Side-chain replacements in a nanobody directed at PhoP

The target is PhoP of Williamwhitmania taraxaci, an OmpR-family response regulator from a two-component system; the sequence used may represent a single domain.

Target sequence: MVNLAEIIFKRLTVSKSILVIDDSITNLVLLEAVMEEEGYKTILATGVTEGLKIMRSQMPALVLLDLLMPKNSGIDFLEAIANDKQIKDIPVFVITAAVQEEYQHKVIELGAKEFFTKPIDLKKLITRVKTII

Starting nanobody (VHH): QVQLQESGGGLVQAGGSLRLSCAASGTIYLINGTGWYRQAPGKERELVAGITRDGILVYADSVKSRFTISRDNAKNTVYLQMNSLKPEDTAVYYCAARVRTPYNDEYWGQGTQVTVSS

Backbone model:
Amino acid sequence: MVNLAEIIFKRLTVSKSILVIDDSITNLVLLEAVMEEEGYKTILATGVTEGLKIMRSQMPALVLLDLLMPKNSGIDFLEAIANDKQIKDIPVFVITAAVQEEYQHKVIELGAKEFFTKPIDLKKLITRVKTII
Amino acid sequence: QVQLQESGGGLVQAGGSLRLSCAASGTIYLINGTGWYRQAPGKERELVAGITRDGILVYADSVKSRFTISRDNAKNTVYLQMNSLKPEDTAVYYCAARVRTPYNDEYWGQGTQVTVSS
Repeated sequence: MVNLAEIIFKRLTVSKSILVIDDSITNLVLLEAVMEEEGYKTILATGVTEGLKIMRSQMPALVLLDLLMPKNSGIDFLEAIANDKQIKDIPVFVITAAVQEEYQHKVIELGAKEFFTKPIDLKKLITRVKTII
Repeated sequence: QVQLQESGGGLVQAGGSLRLSCAASGTIYLINGTGWYRQAPGKERELVAGITRDGILVYADSVKSRFTISRDNAKNTVYLQMNSLKPEDTAVYYCAARVRTPYNDEYWGQGTQVTVSS
């Protein structure tokens, strides 16, 4: 029979999950390997529709969003999150090759917690993940 | 891999005190929390006290105010101070570390006997 204290303790010590959203399998596998080496669970999605569904059903502790935007708008994704009371407080790190200042500014304005440009400084990424979650 | 070694158990009269120690080694930076559990004969193992990486303390109602969990990060050791001991506290006490892995792995010590006589 599991007492209440044990239930609370197990919840407070559960390993956290990270959702990785990228349309490139190579990038998904890279980030999966890096995050799981640090002990996090990872969930992979190849697009924003799947990503939003996972956010609502699994409530990850962090999203790593790697979008280049010919068909997948990172702006639309961040707007969808911001308008959803269930998931709006889940932190999002944007990782992308996009370097236009107006785009970067807009992404942060819409609530992205941090922005990383490729090539990724993996040590910096890991440090910031450990700080936020 | 995390290894845990308990110590400090023994025989004590009711009303007495004992301090249990749980020394951790190995990949200790992955520990999300350390708990003390106990198992009396014929009963299920139960959490007695836990301390999270962030220092949050959790206690079973049966030991609240009598037991105190604490941690010395320099020695990588978690302690359970047990005061006002009762015969019903008699059990094997185990420490266990919950670690940050994709599977929430747990590592357990071998246990230390605590016997409280009337």

Both chains are numbered sequentially, without antibody conventions. The target site includes a helix bearing A5, F9, K10, L12 and T13, the loop residues V14 and S15, and a stretch from the acidic E36–E38 through G39 and Y40 to K41. All structures and binding effects described here are inferred by computation, and none has been observed experimentally. Each mutant is made from, and compared with, the parent sequence, meaning the best design so far. Replacements are always in the nanobody.

1. G33P, in CDR1, is predicted to be severely damaging. The glycine only grazes target F9 and T13, and with proline no reliable binding mode emerges. The ring may crowd the helix or forbid a backbone shape that glycine allows. The parent sequence is retained.

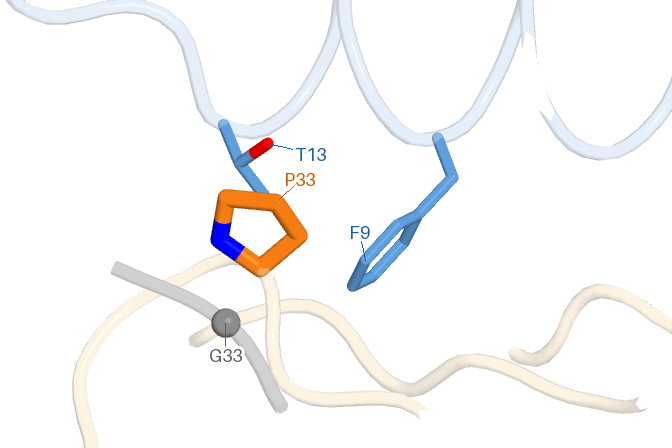
G33P is overlaid on the parent's pose beside target F9 and T13, with the old side chain gray, the new one orange and target residues blue. Throughout, dashed lines are the polar contacts of just the one model drawn; only those that persist from model to model count as bonds in the text.

2. Together, T34M (CDR1), T52S (CDR2) and N104D (CDR3) are predicted to be advantageous. Aspartate keeps asparagine's hydrogen bonding to target S15 and its contact with V14, and adds a salt bridge to target K41. Serine gives up threonine's packing on target F9 and L12, while position 34 remains marginal to F9. The charge pair is a plausible source of the gain, though it is not tested alone. This mutant becomes the parent sequence.

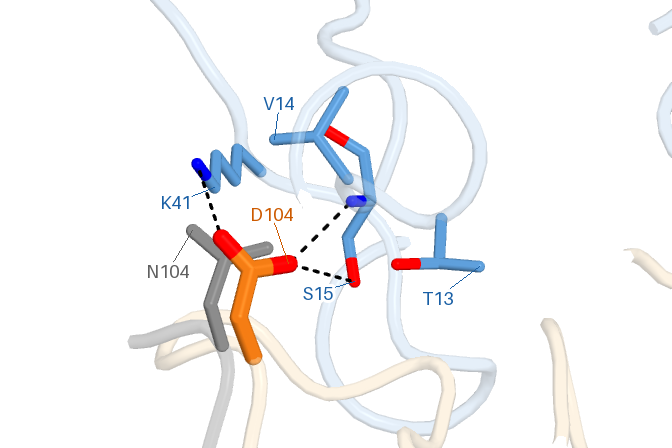
N104D is shown with target T13, V14, S15 and K41.

3. For G33Y, the prediction is severely damaging. Glycine's light contact with target F9 and T13 gives way to a complex that cannot be modelled with confidence. Since proline behaves likewise, this position probably needs glycine's small size or backbone freedom.

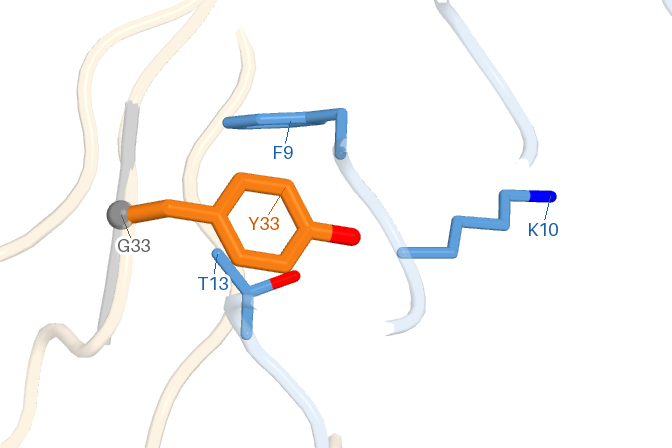
G33Y is overlaid on the parent's pose near target F9, K10 and T13.

4. The CDR3 replacement T101L is predicted to be damaging. The backbone at threonine hydrogen-bonds to target S15 and G39, whereas leucine merely brushes G39. Neighbouring P102 also loses its packing on target E36 and G39. A longer side chain seems to unseat the loop, disturbing even main-chain bonds.

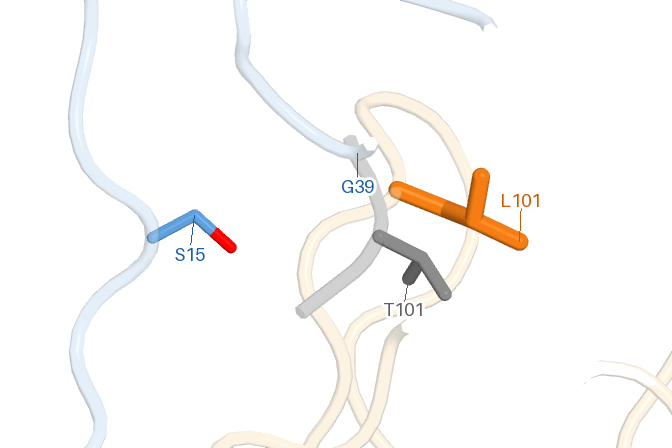
T101L is shown with target S15 and G39.

5. G50L, in CDR2, is predicted to be strongly damaging. Glycine lies at the edge of contact with target F9, and the leucine mutant has no dependable pose. Leucine normally suits an aromatic partner, but there is probably too little room for it here.

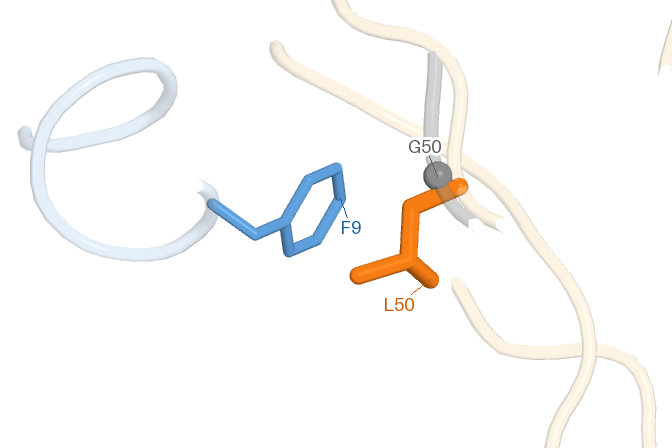
G50L is shown with target F9.

6. An advantageous effect is predicted for L30R in CDR1. Leucine scarcely reaches target E38; arginine packs against it and hydrogen-bonds to the backbone of target E37. Nanobody N32 also gains a hydrogen bond to target S15. A long, positive hydrogen-bond donor appears to suit this acidic helix end, and the mutant becomes the parent sequence.

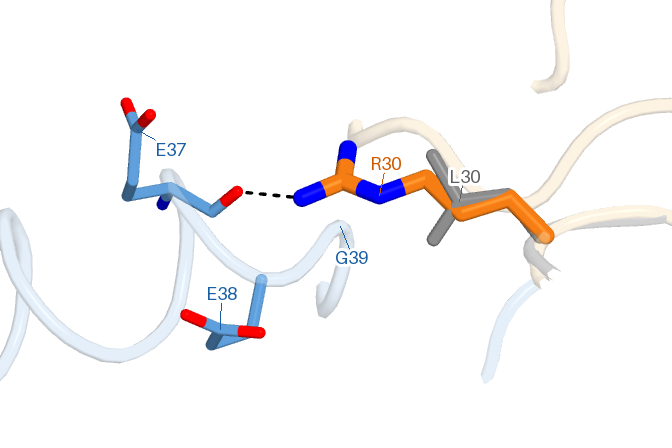
L30R is shown with target E37, E38 and G39.

7. I28T, also in CDR1, is predicted to be severely damaging. Neither residue holds a steady contact with the target, yet R30 loses its grip on target E37 and E38, and R100 loses its hydrogen bond to the E38 backbone. The effect looks indirect, perhaps through a change in how CDR1 sits.

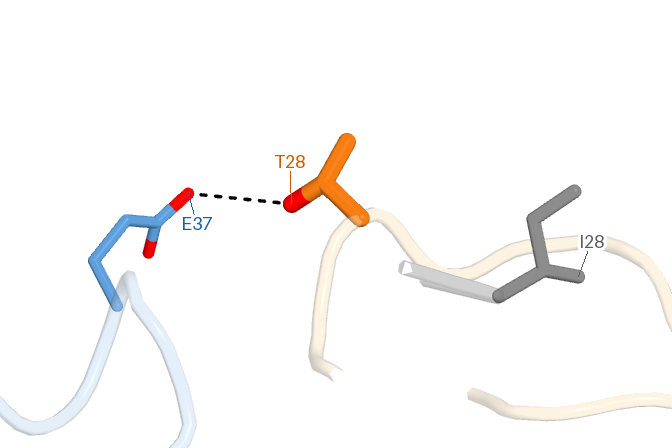
I28T is shown near target E37, with the parent overlaid on the mutant's pose.

8. Combining N32Y, G33Y and R100W is predicted to be strongly damaging. In the parent sequence, N32 hydrogen-bonds to target T13 and S15, while R100 bonds to the target's E38 backbone and lies against G39 and Y40. The mutant finds no convincing placement. G33Y did as much alone earlier, so the other aromatic replacements cannot be judged.

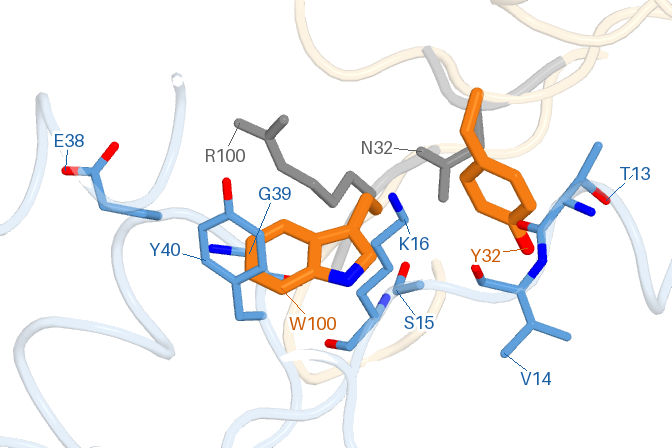
R100W and N32Y are overlaid on the parent's pose near target T13–K16 and E38–Y40.

9. The mutant carrying M34N, Y59L (CDR2) and T101V is predicted to be severely damaging. Local contacts explain little: positions 34 and 59 still just skim target F9 and A5, respectively, and valine keeps the backbone hydrogen bond to target S15. Elsewhere, R30 comes away from target E37 and E38 as nanobody Y29 settles on E37. CDR1 apparently shifts, but no single replacement can be blamed.

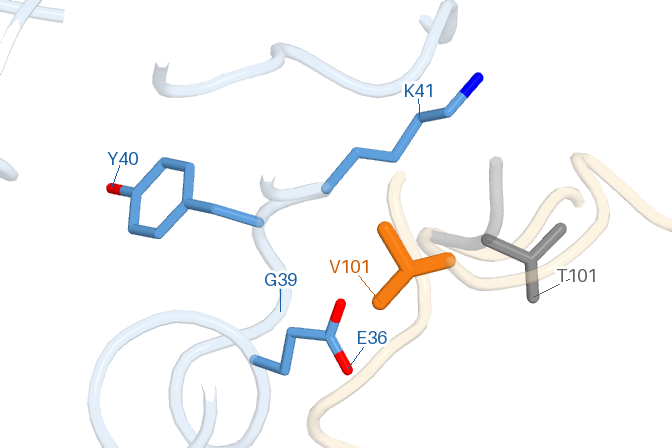
T101V is shown with target E36, G39, Y40 and K41, with the parent overlaid on the mutant's pose.

10. G35T (CDR1), I56V (CDR2) and D104N are jointly predicted to be damaging. Threonine, like glycine, hardly meets target F9, and valine still packs on target L12. Asparagine keeps hydrogen bonding to target S15 but cannot form the salt bridge to K41. Nanobody N32 also loses its bond to S15, and nanobody Y37 its packing on target E6. The result is consistent with a useful charge at 104, without isolating it.

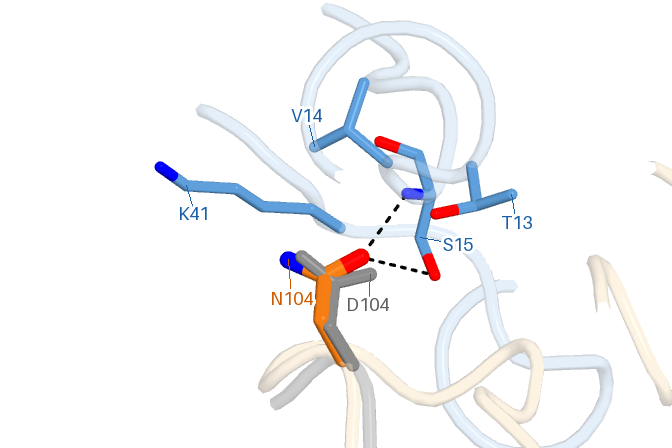
D104N is shown with target T13, V14, S15 and K41.

11. In CDR3, R98W is predicted to be strongly damaging. Arginine lies across target F9, K10 and T13 and hydrogen-bonds to T13, despite the like charge of K10. Tryptophan removes that repulsion but yields no trustworthy complex. Its rigid ring probably cannot reproduce the fit of a flexible chain with a polar tip.

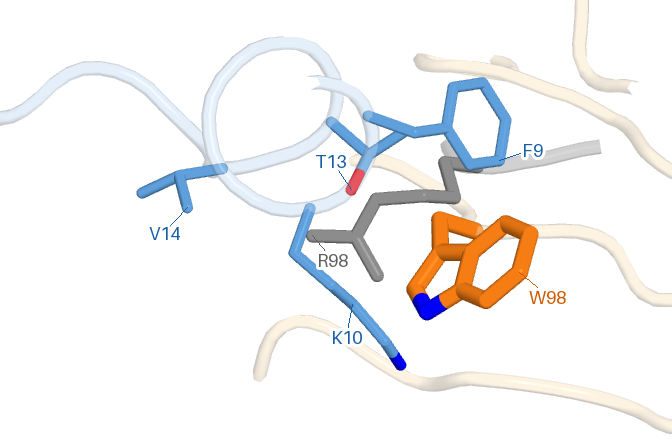
R98W is shown with target F9, K10, T13 and V14.

12. A severely damaging outcome is predicted for E106L in CDR3. Glutamate forms a salt bridge with target K10, whereas leucine makes no lasting contact. R98 also loses its packing on target F9 and K10, and N32 its bond to target S15. The acid may offset the neighbouring positive charges and so help R98 stay on the helix.

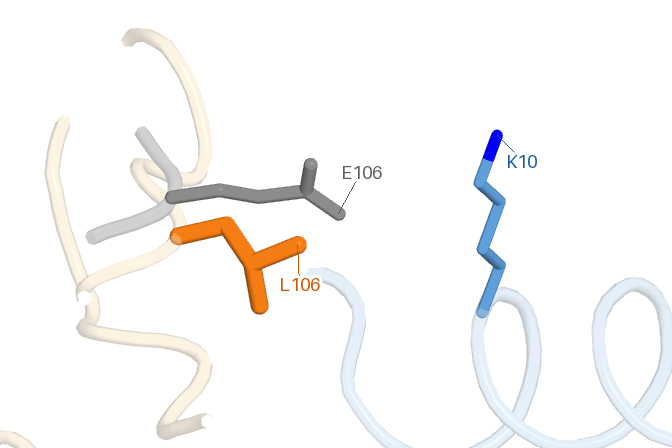
E106L is shown with target K10.

13. Y29S, in CDR1, is predicted to be advantageous. Neither tyrosine nor serine steadily touches the target, but adjacent R30 gains a salt bridge to target E38, while N32 loses its hydrogen bond to target S15. Removing the ring may let the loop present its arginine better. This mutant is adopted as the parent sequence.

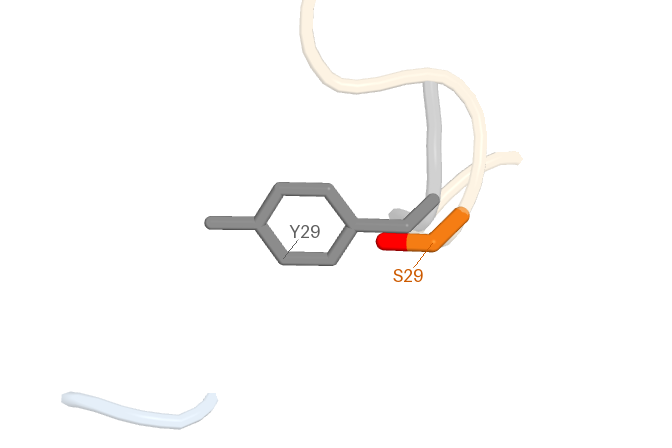
Y29S is shown, with no target residue close enough to draw.

14. I28T, now made alongside S29, is predicted to be tolerated, with essentially no change. Position 28 again stays clear of the target, and this time R30 keeps its contacts. The contrast with mutant 7 suggests that the cost depends on the neighbour at 29. The parent sequence keeps isoleucine.

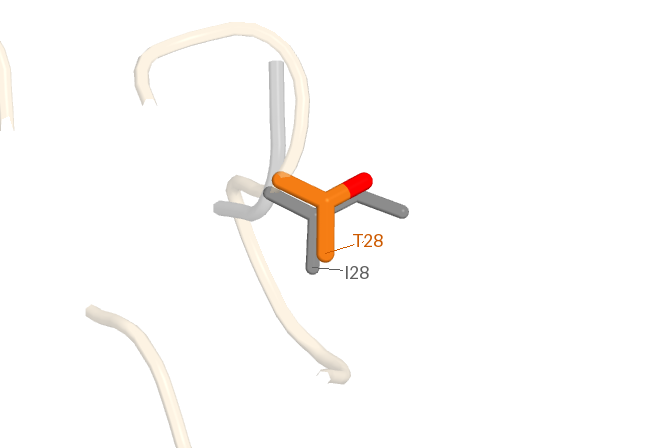
I28T is shown, with no target residue within drawing range.

15. P102Q, in CDR3, is predicted to be damaging. Proline rests on target E36 and G39, while glutamine retains only E36. A new hydrogen bond from R98 to the backbone of target K10 does not compensate. The compact ring probably both fits against the glycine and stiffens the loop.

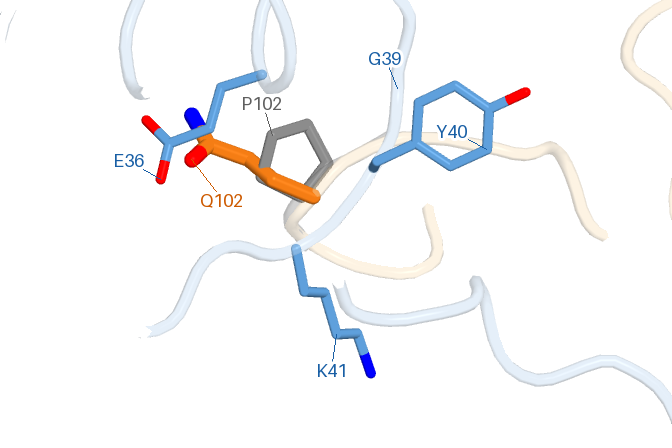
P102Q is shown with target E36, G39, Y40 and K41.

16. Taken together, N32S, S52V and P102I are predicted to be strongly damaging. Serine preserves asparagine's contacts with target T13, and valine adds packing on target F9, L12 and T13. However, isoleucine loses proline's contact with target G39, T101 loses its backbone bond to G39, and V58 leaves target I8. The loss at G39 echoes mutant 15, although the contributions cannot be separated.

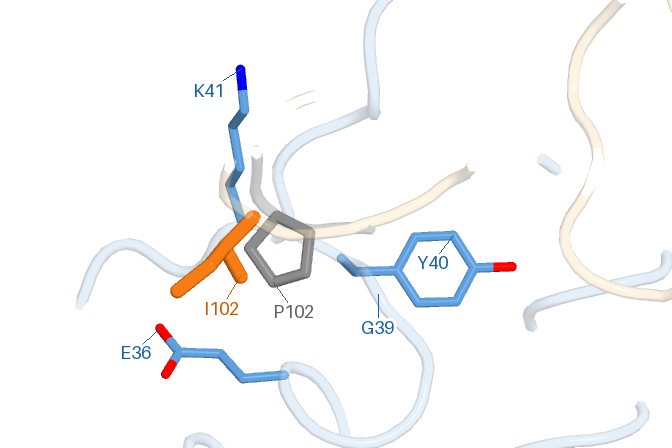
P102I is shown with target E36, G39, Y40 and K41.

17. G50A is predicted to be tolerated, leaving binding about the same. Alanine packs on target F9, which glycine only skirts, and R30 gains a hydrogen bond to the backbone of target E38, without net benefit. The space seems to admit a methyl group but not leucine. The parent sequence keeps glycine.

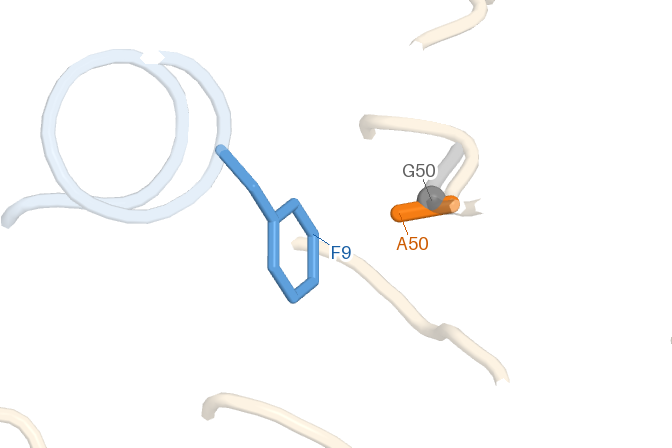
G50A is shown with target F9.

18. The combination of N32G, R100S and D104E is predicted to be severely damaging. The original residues engage target T13, E38–Y40, and V14, S15 and K41, respectively, and the mutant has no credible docking arrangement. Glycine and serine shorten contacting side chains, while glutamate keeps its charge but alters its reach. Any of these could contribute.

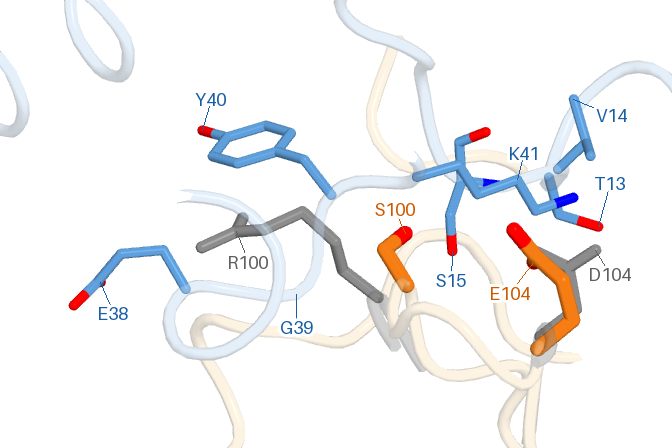
R100S and D104E are overlaid on the parent's pose near target T13–S15 and E38–K41.

The best design overall is mutant 13, which carries Y29S, L30R, T34M, T52S and N104D. It is predicted to bind far better than the starting nanobody, and its interface is modelled with confidence.

Final sequence: QVQLQESGGGLVQAGGSLRLSCAASGTISRINGMGWYRQAPGKERELVAGISRDGILVYADSVKSRFTISRDNAKNTVYLQMNSLKPEDTAVYYCAARVRTPYDDEYWGQGTQVTVSS

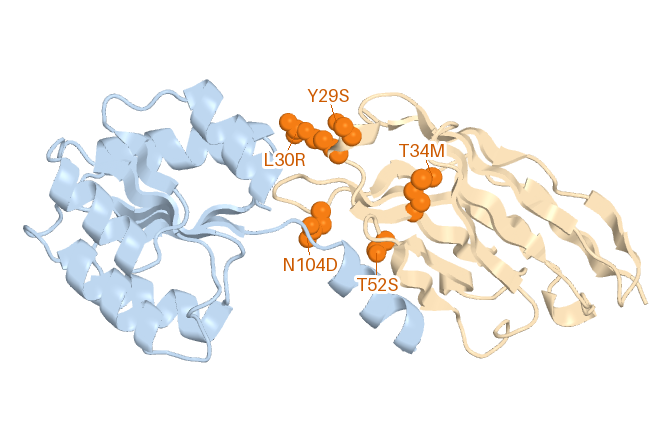
The final complex has the target in pale blue and the nanobody in pale orange, with side chains that differ from the start as orange spheres.

The predictions favor hydrophobic cover for the exposed helix: nanobody L47 on target A5, E6 and F9, V58 on A5 and I8, and I56 on L12. Long, flexible R98 lies across the same helix and, like N32, hydrogen-bonds to target T13. They also favor complementary charges, with R30 facing target E38, E106 facing K10 and, less certainly, D104 facing K41. Along the target's S15 and E36–Y40, the preferred arrangement is R100 for packing and hydrogen bonding, T101 for backbone bonds and P102 for a compact fit.

The models prefer glycine at nanobody position 33, glycine or alanine at 50, and serine over tyrosine at 29. They argue against bulk at 33 and 50, tryptophan at 98, leucine at 101 or 106, and loss of the proline at 102. Added contact alone does not ensure a predicted gain, and residues that never steadily touch the target can still influence those that do.